# Designing an antibody Fv against the lectin ELEL-1

The target is the L-rhamnose-binding lectin ELEL-1 from Acroporidae, possibly a single domain of it: MRVELYGCCDFLSIIVCEGQTKEIRCESASKIRVLWANYGRLHRKTCPHSSIKTIDCRASTSLNNVRNICQDKTACTLRSNSGSFGGDPCGGTYKYLLVGYKCEN

The starting Fv, with heavy chain (HC) and light chain (LC) each numbered sequentially: VH: QVQLVQSGAEVKKPGASVKVSCETSGYTFTDDLISWVRQAPGHGLEWMGWIDPEDGDTNYAQKLQGRVTMTTDTSTSTAYMELRSLRSDDTAVYYCARGEKIMYILDYWGQGTLVTVSS VL: DIQMTQSPSSVSASVGDRVTITCRASQGIIFLLAWFQHKPGKAPKLLIYAAETLKSGVPSRFSGSGSGTDFTLTISSLQPEDFATYYCQQNHRDTFTFGQGTRLEIK

Folding the sequences together gives this model.
């Protein structure tokens, strides 16, 4: 039997629609490693809304801001609003925060 | 367990239409998209479009706009893809796949349906 | 439209070899890149999404890297069951575009 990733890190994702707040929490004192993040809008059917002017919307600060809040913590709270990400990257478009992470010991 | 089961092989003449079905089970049908992908002999995978069973919204590949119609029947958890005005280069294996809505990933696929268009 | 170009078109390798396949997008796609394995007579199988995130149940010898326009799939120690065609696939702007495929043959 090959033993390549039994008990290895879970790759997880979370979505926080505009105006919502959500928690990431790792179990058993594991710590958060943020892999990727985007505040903006990348797809029409994610967090669907009538106000969509673009699906090519990203805040360049997304990864750094999420890492500042969550990296190496057992839990963190993420808010999906333009104020948390350095302003509105695309006016008139309902946005969301998308984060990929894993829990590591 | 998520499963997508497609209708059987079809043989068609140029100019005809074909309608392929994709019956789903193991998840809530309206939660995610259904995408259609085809592969012609000797060619790679080609995305054709998706449908959202929640509201009937669609997005078709530009090459196929005007020739393809995707529909669903939520009472049977079944998606359909109809391709009209068939040409010989539409000969392919046609797949349906579940398009997960958070990341837009194609995580579960049907077994494929061979459609042969010959004159 | 976004075009995806894979390299090489085919590769012949031995069991235990490290194999690297590259994929280039015609414009930036951030991390919106997936890798698929496709064997004759079977449906495509998702291996990796978001450039580097391994799908549950996929062996750890598969890994992905890259962002923006340049992406890599690596198989660290090739196994006999890895004979297949591999496709990259972008999922930016509500479309899905596949690369032309890389055929991996086992010597």
């Amino acid at each position: 039997m090959r033993v390549e990733l039994y008990g290895c890190c879970d790759f997880l994702s979370i979505i926080v629609c505009e105006g919502q707040t959500k928690e990431i929490r790792c179990e058993s004192a594991s710590k958060i490693r943020v892999l990727w993040a985007n505040y903006g809008r990348l797809h029409r059917k994610t967090c669907p809304h009538s106000s969509i002017k673009t699906i090519d919307c990203r805040a360049s600060t997304s990864l750094n801001n999420v890492r500042n809040i969550c990296q190496d913590k057992t839990a963190c709270t993420l808010r999906s609003n333009s104020g948390s990400f350095g302003g509105d990257p695309c006016g008139g478009t309902y946005k969301y925060l998308l984060v990929g992470y894993k829990c590591e010991n | 367990q998520v499963q997508l089961v497609q209708s059987g092989a079809e043989v068609k003449k140029p100019g005809a239409s074909v309608k392929v079905s994709c019956e789903t089970s193991g998840y809530t049908f309206t939660d995610d998209l259904i995408s259609w992908v085809r592969q012609a002999p000797g060619h790679g995978l080609e995305w054709m479009g998706w449908i959202d069973p929640e509201d009937g919204d669609t997005n078709y590949a530009q090459k196929l706009q005007g020739r393809v119609t995707m529909t669903t029947d939520t009472s049977t958890s079944t998606a359909y893809m109809e391709l009209r005005s068939l040409r010989s280069d539409d000969t392919a294996v046609y797949y349906c796949a579940r398009g997960e809505k958070i990341m837009y990933i194609l995580d579960y696929w049907g077994q494929g349906t061979l459609v042969t268009v010959s004159s | 439209d976004i075009q995806m170009t894979q390299s090489p078109s085919s590769v012949s390798a031995s069991v235990g070899d490290r194999v690297t396949i590259t994929c280039r997008a015609s414009q930036g796609i951030i991390f919106l890149l997936a890798w698929f394995q496709h064997k004759p007579g079977k449906a495509p199988k998702l291996l990796i999404y978001a450039a580097e995130t391994l799908k549950s149940g996929v062996p750890s010898r598969f890994s992905g890297s890259g962002s923006g326009t340049d992406f890599t799939l690596t198989i660290s120690s090739l196994q006999p069951e890895d004979f297949a065609t591999y496709y990259c696939q972008q999922n930016h702007r509500d479309t899905f575009t596949f690369g032309q495929g890389t055929r991996l043959e086992i010597k």

All structures and binding effects described here are computed, and none has been measured.

## Contacts near target Trp36 and the His43–Lys45 loop

What does LC T53N do in CDR-L2? Predicted affinity stays about the same, so the starting design remains the parent, the best design so far. LC Thr53 packs against target Phe11 and hydrogen-bonds to Trp36, whereas asparagine only rests against Trp36. The pose shifts, and HC Met103 and Ile105 reach target Phe11 while some HC contacts with Lys45 and Thr46 disappear. The gains and losses seem to cancel.

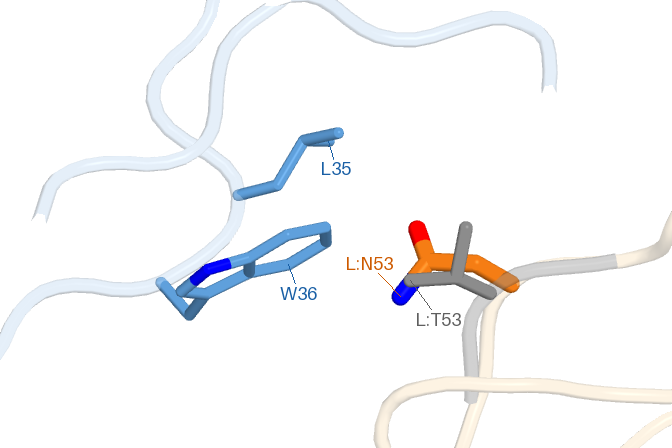
LC T53N near target Leu35 and Trp36, with the old binder laid onto the new pose; in close-ups the old side chain is gray, the new one orange and the target blue. The close-ups each come from a single predicted structure, whose polar contacts are dashed; the text follows the consensus of the predictions, so the two can differ.

How does HC D55Y fare in CDR-H2? Predicted affinity falls steeply, and the mutation is dropped. HC Asp55 joins Asp52 and Asp57 in forming salt bridges to target Lys45. Tyrosine removes a negative charge and adds a bulky ring, either of which could upset this cluster. No reliable pose emerges, so the cause remains an inference.

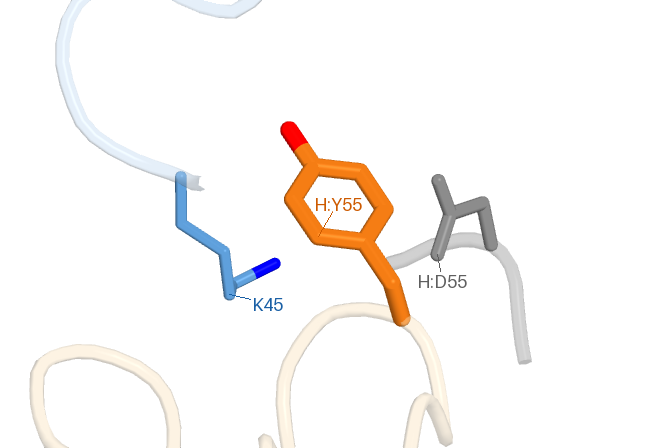
HC D55Y with target Lys45.

What follows from combining HC K101Q in CDR-H3 with LC N91H, R93G and D94T in CDR-L3? The modelled interface deteriorates, and the parent stays. LC His91 keeps the backbone hydrogen bond to target His43, but Gly93 and Thr94 give up salt bridges to target Asp56 and Arg44, respectively. In the shifted pose, HC Gln101 also loses the lysine's contacts with target Lys45 and Thr46. Lost charge pairing is a plausible cause, though no single mutation can be blamed.

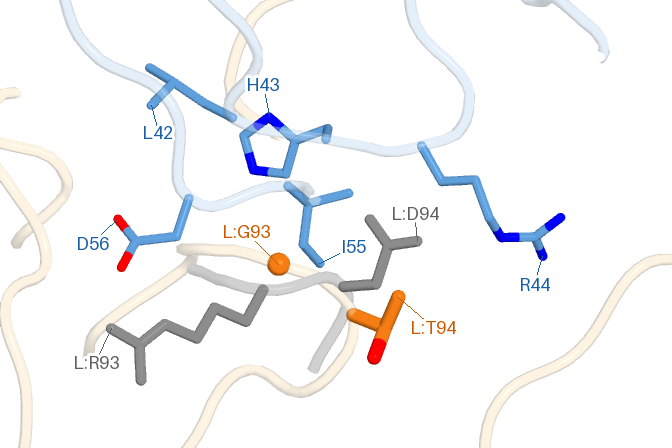
LC D94T and R93G with target Leu42, His43, Arg44, Ile55 and Asp56.

## CDR-L3 and the neighbouring light-chain loops

What happens with LC H92Y? Predicted affinity rises, and this design becomes the parent. LC His92 only grazes the target, while the longer tyrosine hydrogen-bonds to target Asp56 and Arg58. Next door, LC Arg93 gains backbone hydrogen bonds with target Leu42 and His43. The hydroxyl, able both to donate and to accept a hydrogen bond, probably suits this charged patch.

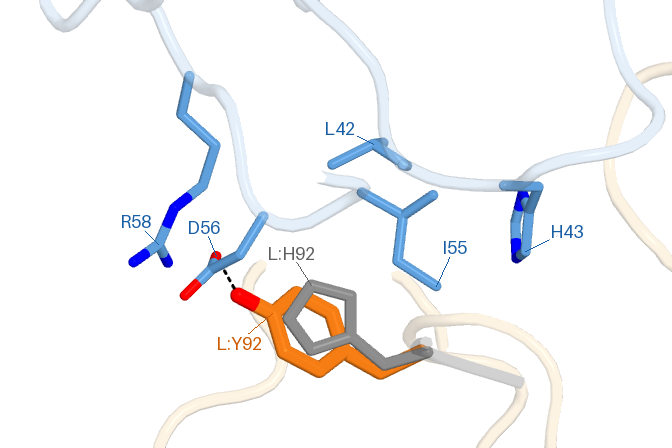
LC H92Y with target Leu42, His43, Ile55, Asp56 and Arg58.

How does LC T53N behave in this parent? Predicted affinity falls, so threonine stays. LC Asn53 barely reaches target Leu35 and Trp36, forfeiting the Phe11 packing and the Trp36 hydrogen bond. LC Phe31 and Leu32 also lose some packing. LC Tyr49 picks up target Phe11, but that apparently compensates less well than the rearrangement in the first trial.

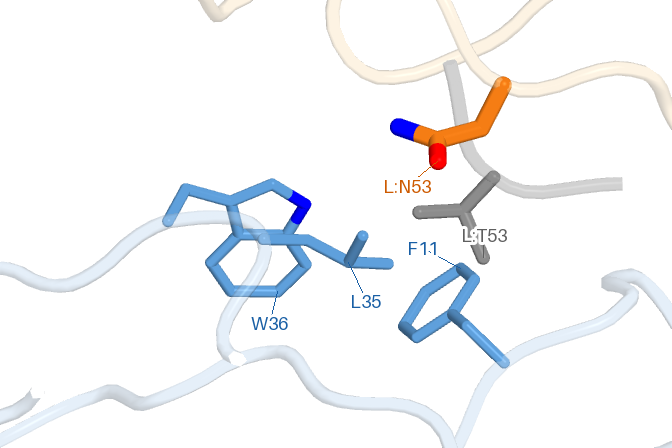
LC T53N with target Phe11, Leu35 and Trp36.

What comes of lengthening an acidic side chain with LC D94E? The modelled interface deteriorates, and the mutation is set aside. Glutamate keeps the hydrogen bond to the backbone of target Arg44 but loses aspartate's salt bridge to that residue. The pose shifts, bringing CDR-H3 onto target Phe11 while HC Trp50 leaves Arg44 and Lys45. The extra methylene may misplace the charge in this setting.

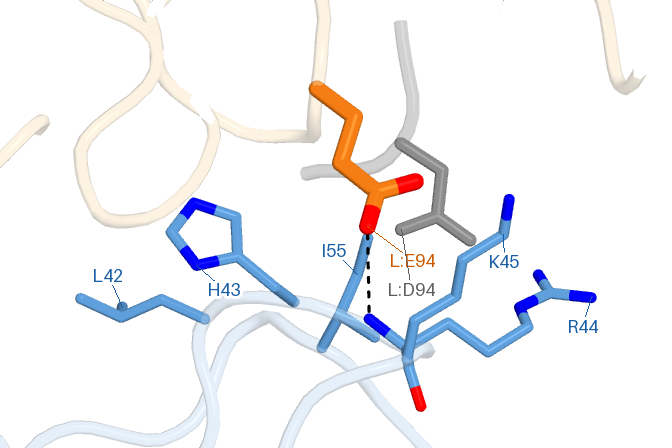
LC D94E with target Leu42, His43, Arg44, Lys45 and Ile55.

What is the effect of LC N91E? Predicted affinity drops, leaving the parent unchanged. Like asparagine, glutamate makes a backbone hydrogen bond to target His43, so its charge gains no evident partner. Meanwhile LC Arg93 loses its backbone hydrogen bonds with target Leu42 and His43 and its packing on Ile55, which may explain the decline.

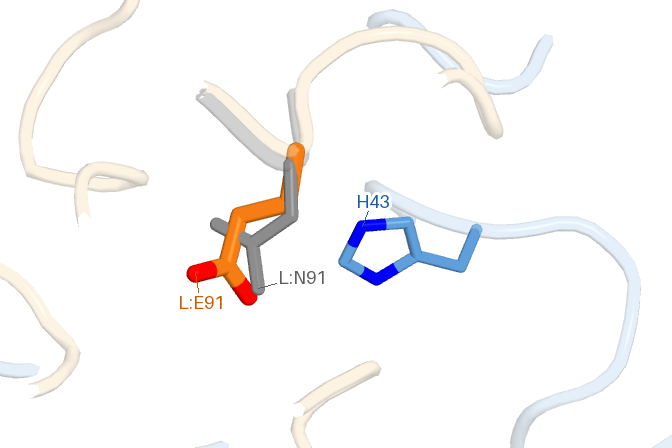
LC N91E with target His43.

What if LC T53N, N91E and D94E come together with LC I30G in CDR-L1? The modelled interface improves, and all four mutations pass into the new parent. The pose shifts: LC Glu91 now hydrogen-bonds to target His43 through its side chain, Glu94 forms the Arg44 salt bridge, and Asn53 packs against Leu35. HC Ile102 gains contacts with target Ser13, His43 and Leu98, although HC Trp50 and Leu33 lose packing.

LC Gly30 surrenders isoleucine's packing on target Leu42 and Arg58, perhaps making room for the shift. It is not tested alone, however, so the credit belongs to the set. Three mutations that each lower predicted affinity can thus be part of a favorable combination.

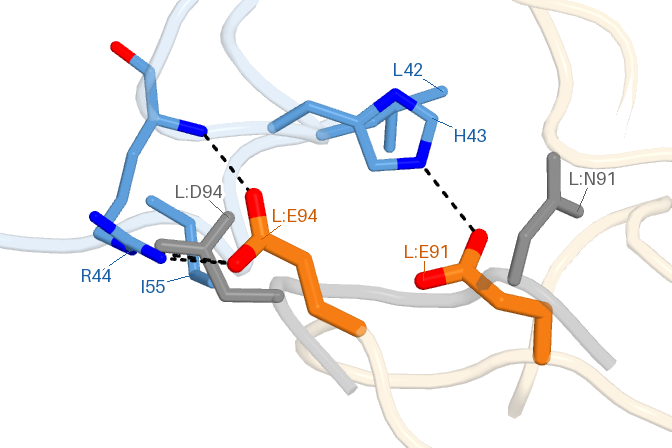
LC D94E and N91E with target Leu42, His43, Arg44 and Ile55.

## Around target Phe11 and Trp36

How do HC Y104H in CDR-H3 and LC F31M in CDR-L1 perform together? Predicted affinity holds roughly level, and neither is kept. HC His104 packs against target His43 as tyrosine does. LC Met31 trades phenylalanine's contacts with target Trp36, Ala37 and Asn38 for one with Leu63. New contacts with target Leu35 and Asp10 may offset the loss of HC Ile102's backbone hydrogen bond to His43.

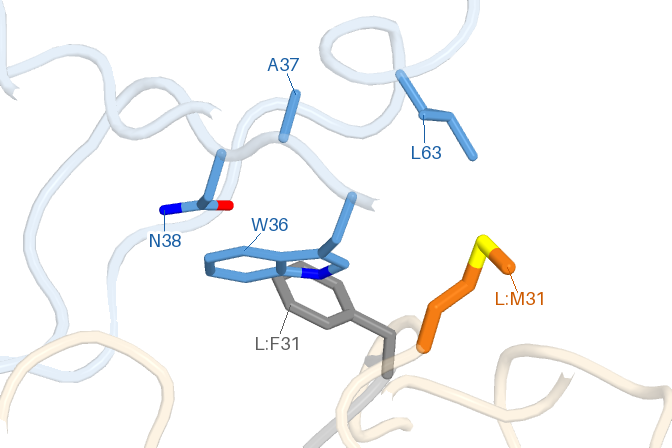
LC F31M with target Trp36, Ala37, Asn38 and Leu63.

What about HC Y104L with LC F31M, Y49L and L54G? The modelled interface worsens, so the parent stands. HC Leu104 still packs on target His43, and LC Met31 touches Trp36 and Leu63. At framework position 49, leucine keeps tyrosine's contact with target Phe11 but loses Asp10, while LC position 54 scarcely touches the target before or after. HC Met103 leaves target Leu98, and LC Leu32 leaves Leu42. Replacing three aromatic rings may loosen the fit, but other contacts form and the cause is not isolated.

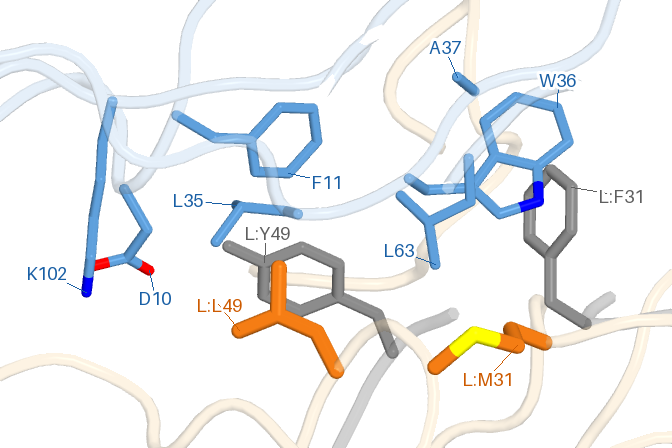
LC F31M and Y49L with target Asp10, Phe11, Leu35, Trp36, Ala37, Leu63 and Lys102.

Does HC D31G in CDR-H1 make a difference? Predicted affinity is essentially unchanged, and the mutation is not adopted. Neither residue makes steady contact with the target, which fits the flat result. The salt bridge from LC Arg93 to target Asp56 disappears without an evident cost.

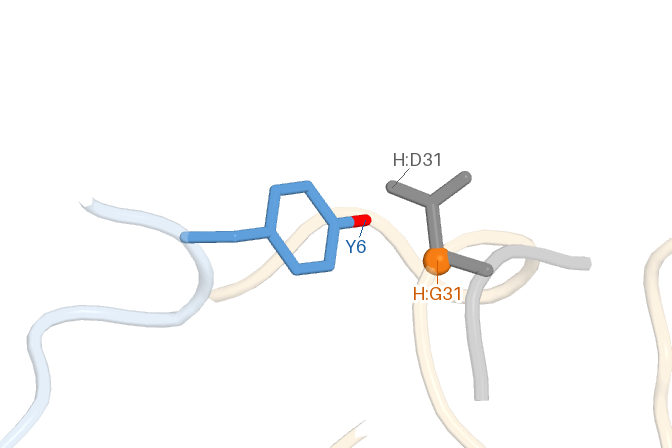
HC D31G with target Tyr6.

What does HC I105Y bring to CDR-H3? The modelled interface is about as good as before, and the parent is retained. Isoleucine and tyrosine both pack against target Phe11, so either an aliphatic or an aromatic surface appears to serve. HC Ile102 gains contacts with target Phe11 and Trp36, while HC Met103 loses Leu98.

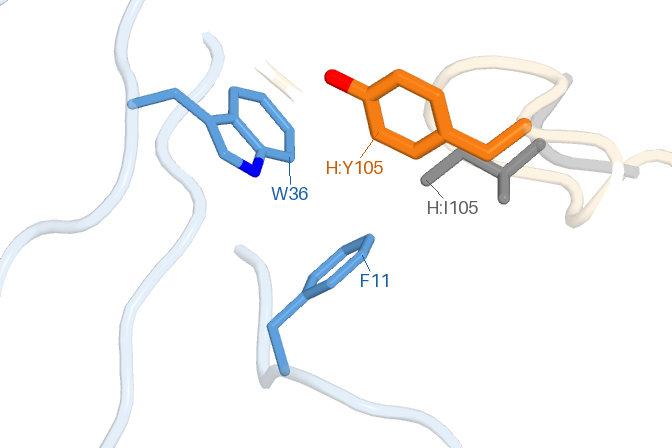
HC I105Y with target Phe11 and Trp36.

## CDR-L3 and CDR-H3 together

How does HC I105Y fare when paired with LC Y92H? Predicted affinity rises, and the pair is carried forward. HC Tyr105 packs on target Phe11, and LC His92 both packs against and hydrogen-bonds to target Asp56, as tyrosine does. In the starting pose, histidine barely reaches that residue. HC Met103 gains target Leu42, and LC Lys55 gains Asp10. Since I105Y alone is neutral, the benefit probably comes from His92 or from the pairing, though the contacts at these two positions do not explain it.

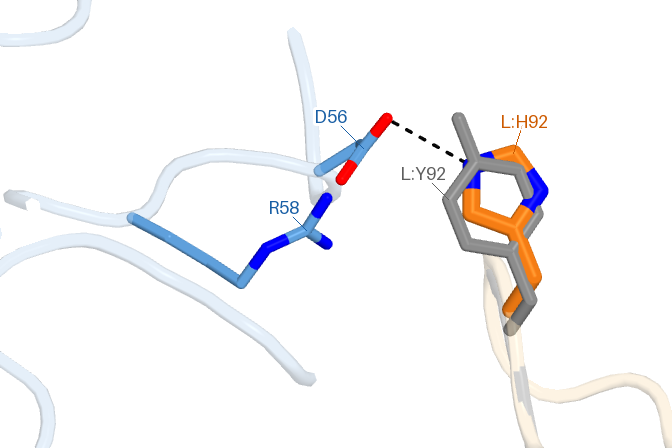
LC Y92H with target Asp56 and Arg58.

What results from LC H92F with LC E94T? The modelled interface deteriorates sharply, and both are discarded. Phenylalanine has no polar side-chain atom to bond with target Asp56, and it moves to Arg58 and Ser60. LC Thr94 ends up at target Asp56, abandoning glutamate's contacts with His43, Ile55 and the Arg44 backbone. HC Asp57 also loses its salt bridge to target Lys45. Removing both polar anchors seems to let CDR-L3 slide along the surface.

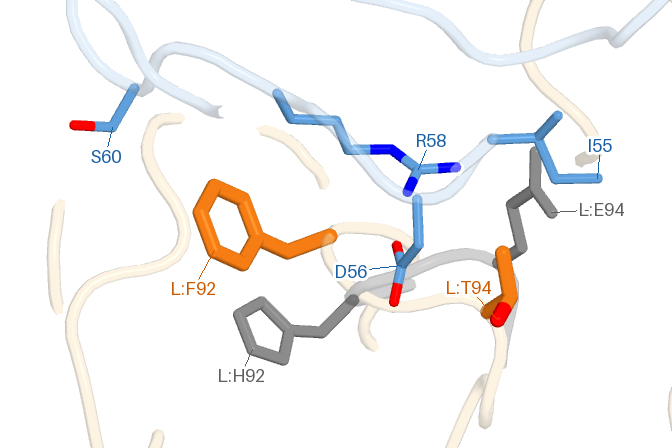
LC E94T and H92F with target Ile55, Asp56, Arg58 and Ser60, the old binder laid onto the new pose.

And what happens when LC E94T accompanies HC Y105I? Predicted affinity falls, and the parent is kept. HC Ile105 still packs on target Phe11, but LC Thr94 retains only the His43 contact, losing Ile55 and the hydrogen bond to the Arg44 backbone. LC Gly28 and Asn53 lose hydrogen bonds too. The short, uncharged threonine is the likelier cause, given the earlier neutral exchange at HC position 105, but this trial cannot separate the two.

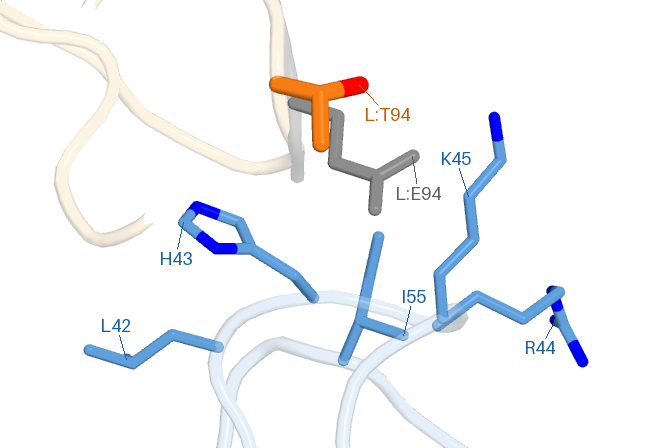
LC E94T with target Leu42, His43, Arg44, Lys45 and Ile55.

## What this target wants from a binder

The best design overall carries HC I105Y and LC I30G, T53N, N91E and D94E, with LC position 92 back at histidine. Its predicted affinity is far above that of the start, and its interface is modelled with confidence.

Its sequence is: VH: QVQLVQSGAEVKKPGASVKVSCETSGYTFTDDLISWVRQAPGHGLEWMGWIDPEDGDTNYAQKLQGRVTMTTDTSTSTAYMELRSLRSDDTAVYYCARGEKIMYYLDYWGQGTLVTVSS VL: DIQMTQSPSSVSASVGDRVTITCRASQGIGFLLAWFQHKPGKAPKLLIYAAENLKSGVPSRFSGSGSGTDFTLTISSLQPEDFATYYCQQEHRETFTFGQGTRLEIK

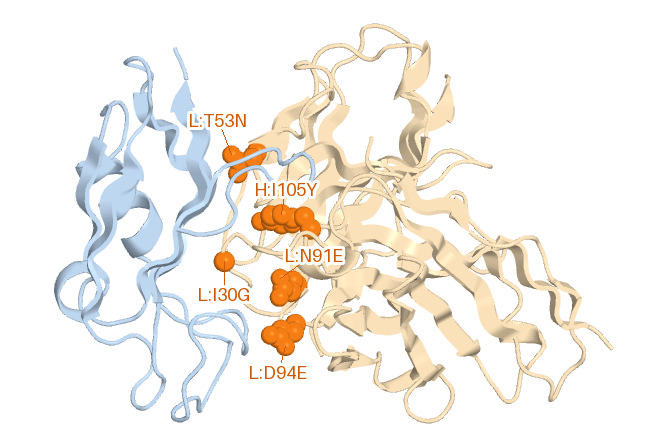
The final complex, with the target pale blue, the binder pale orange and side chains that differ from the start as orange spheres.

The predictions favor an acidic cluster around target Lys45, supplied by HC Asp52, Asp55 and Asp57. In CDR-L3, they favor an acid at LC 94 that reaches the backbone of target Arg44, and a polar ring at LC 92 that hydrogen-bonds to Asp56. In the final pose, LC Glu91 bonds to target His43 and Asn53 to the Leu35 backbone, but these two and Glu94 are favored only as a set with Gly30.

Hydrophobic and aromatic side chains carry much of the rest. HC Ile102, Met103 and Tyr105, with LC Phe31, Leu32 and Tyr49, cover target Phe11, Trp36, Leu42 and Leu98, while HC Tyr104 rests on His43. At the edges, LC Lys55 pairs with target Asp10 and LC Glu52 with Arg67.

The predictions argue against tyrosine at HC 55, combinations that put threonine at LC 94 or phenylalanine at LC 92, and replacing several interface aromatics at once with aliphatic residues. Because the pose can shift, each preference is best rechecked when neighbouring residues change.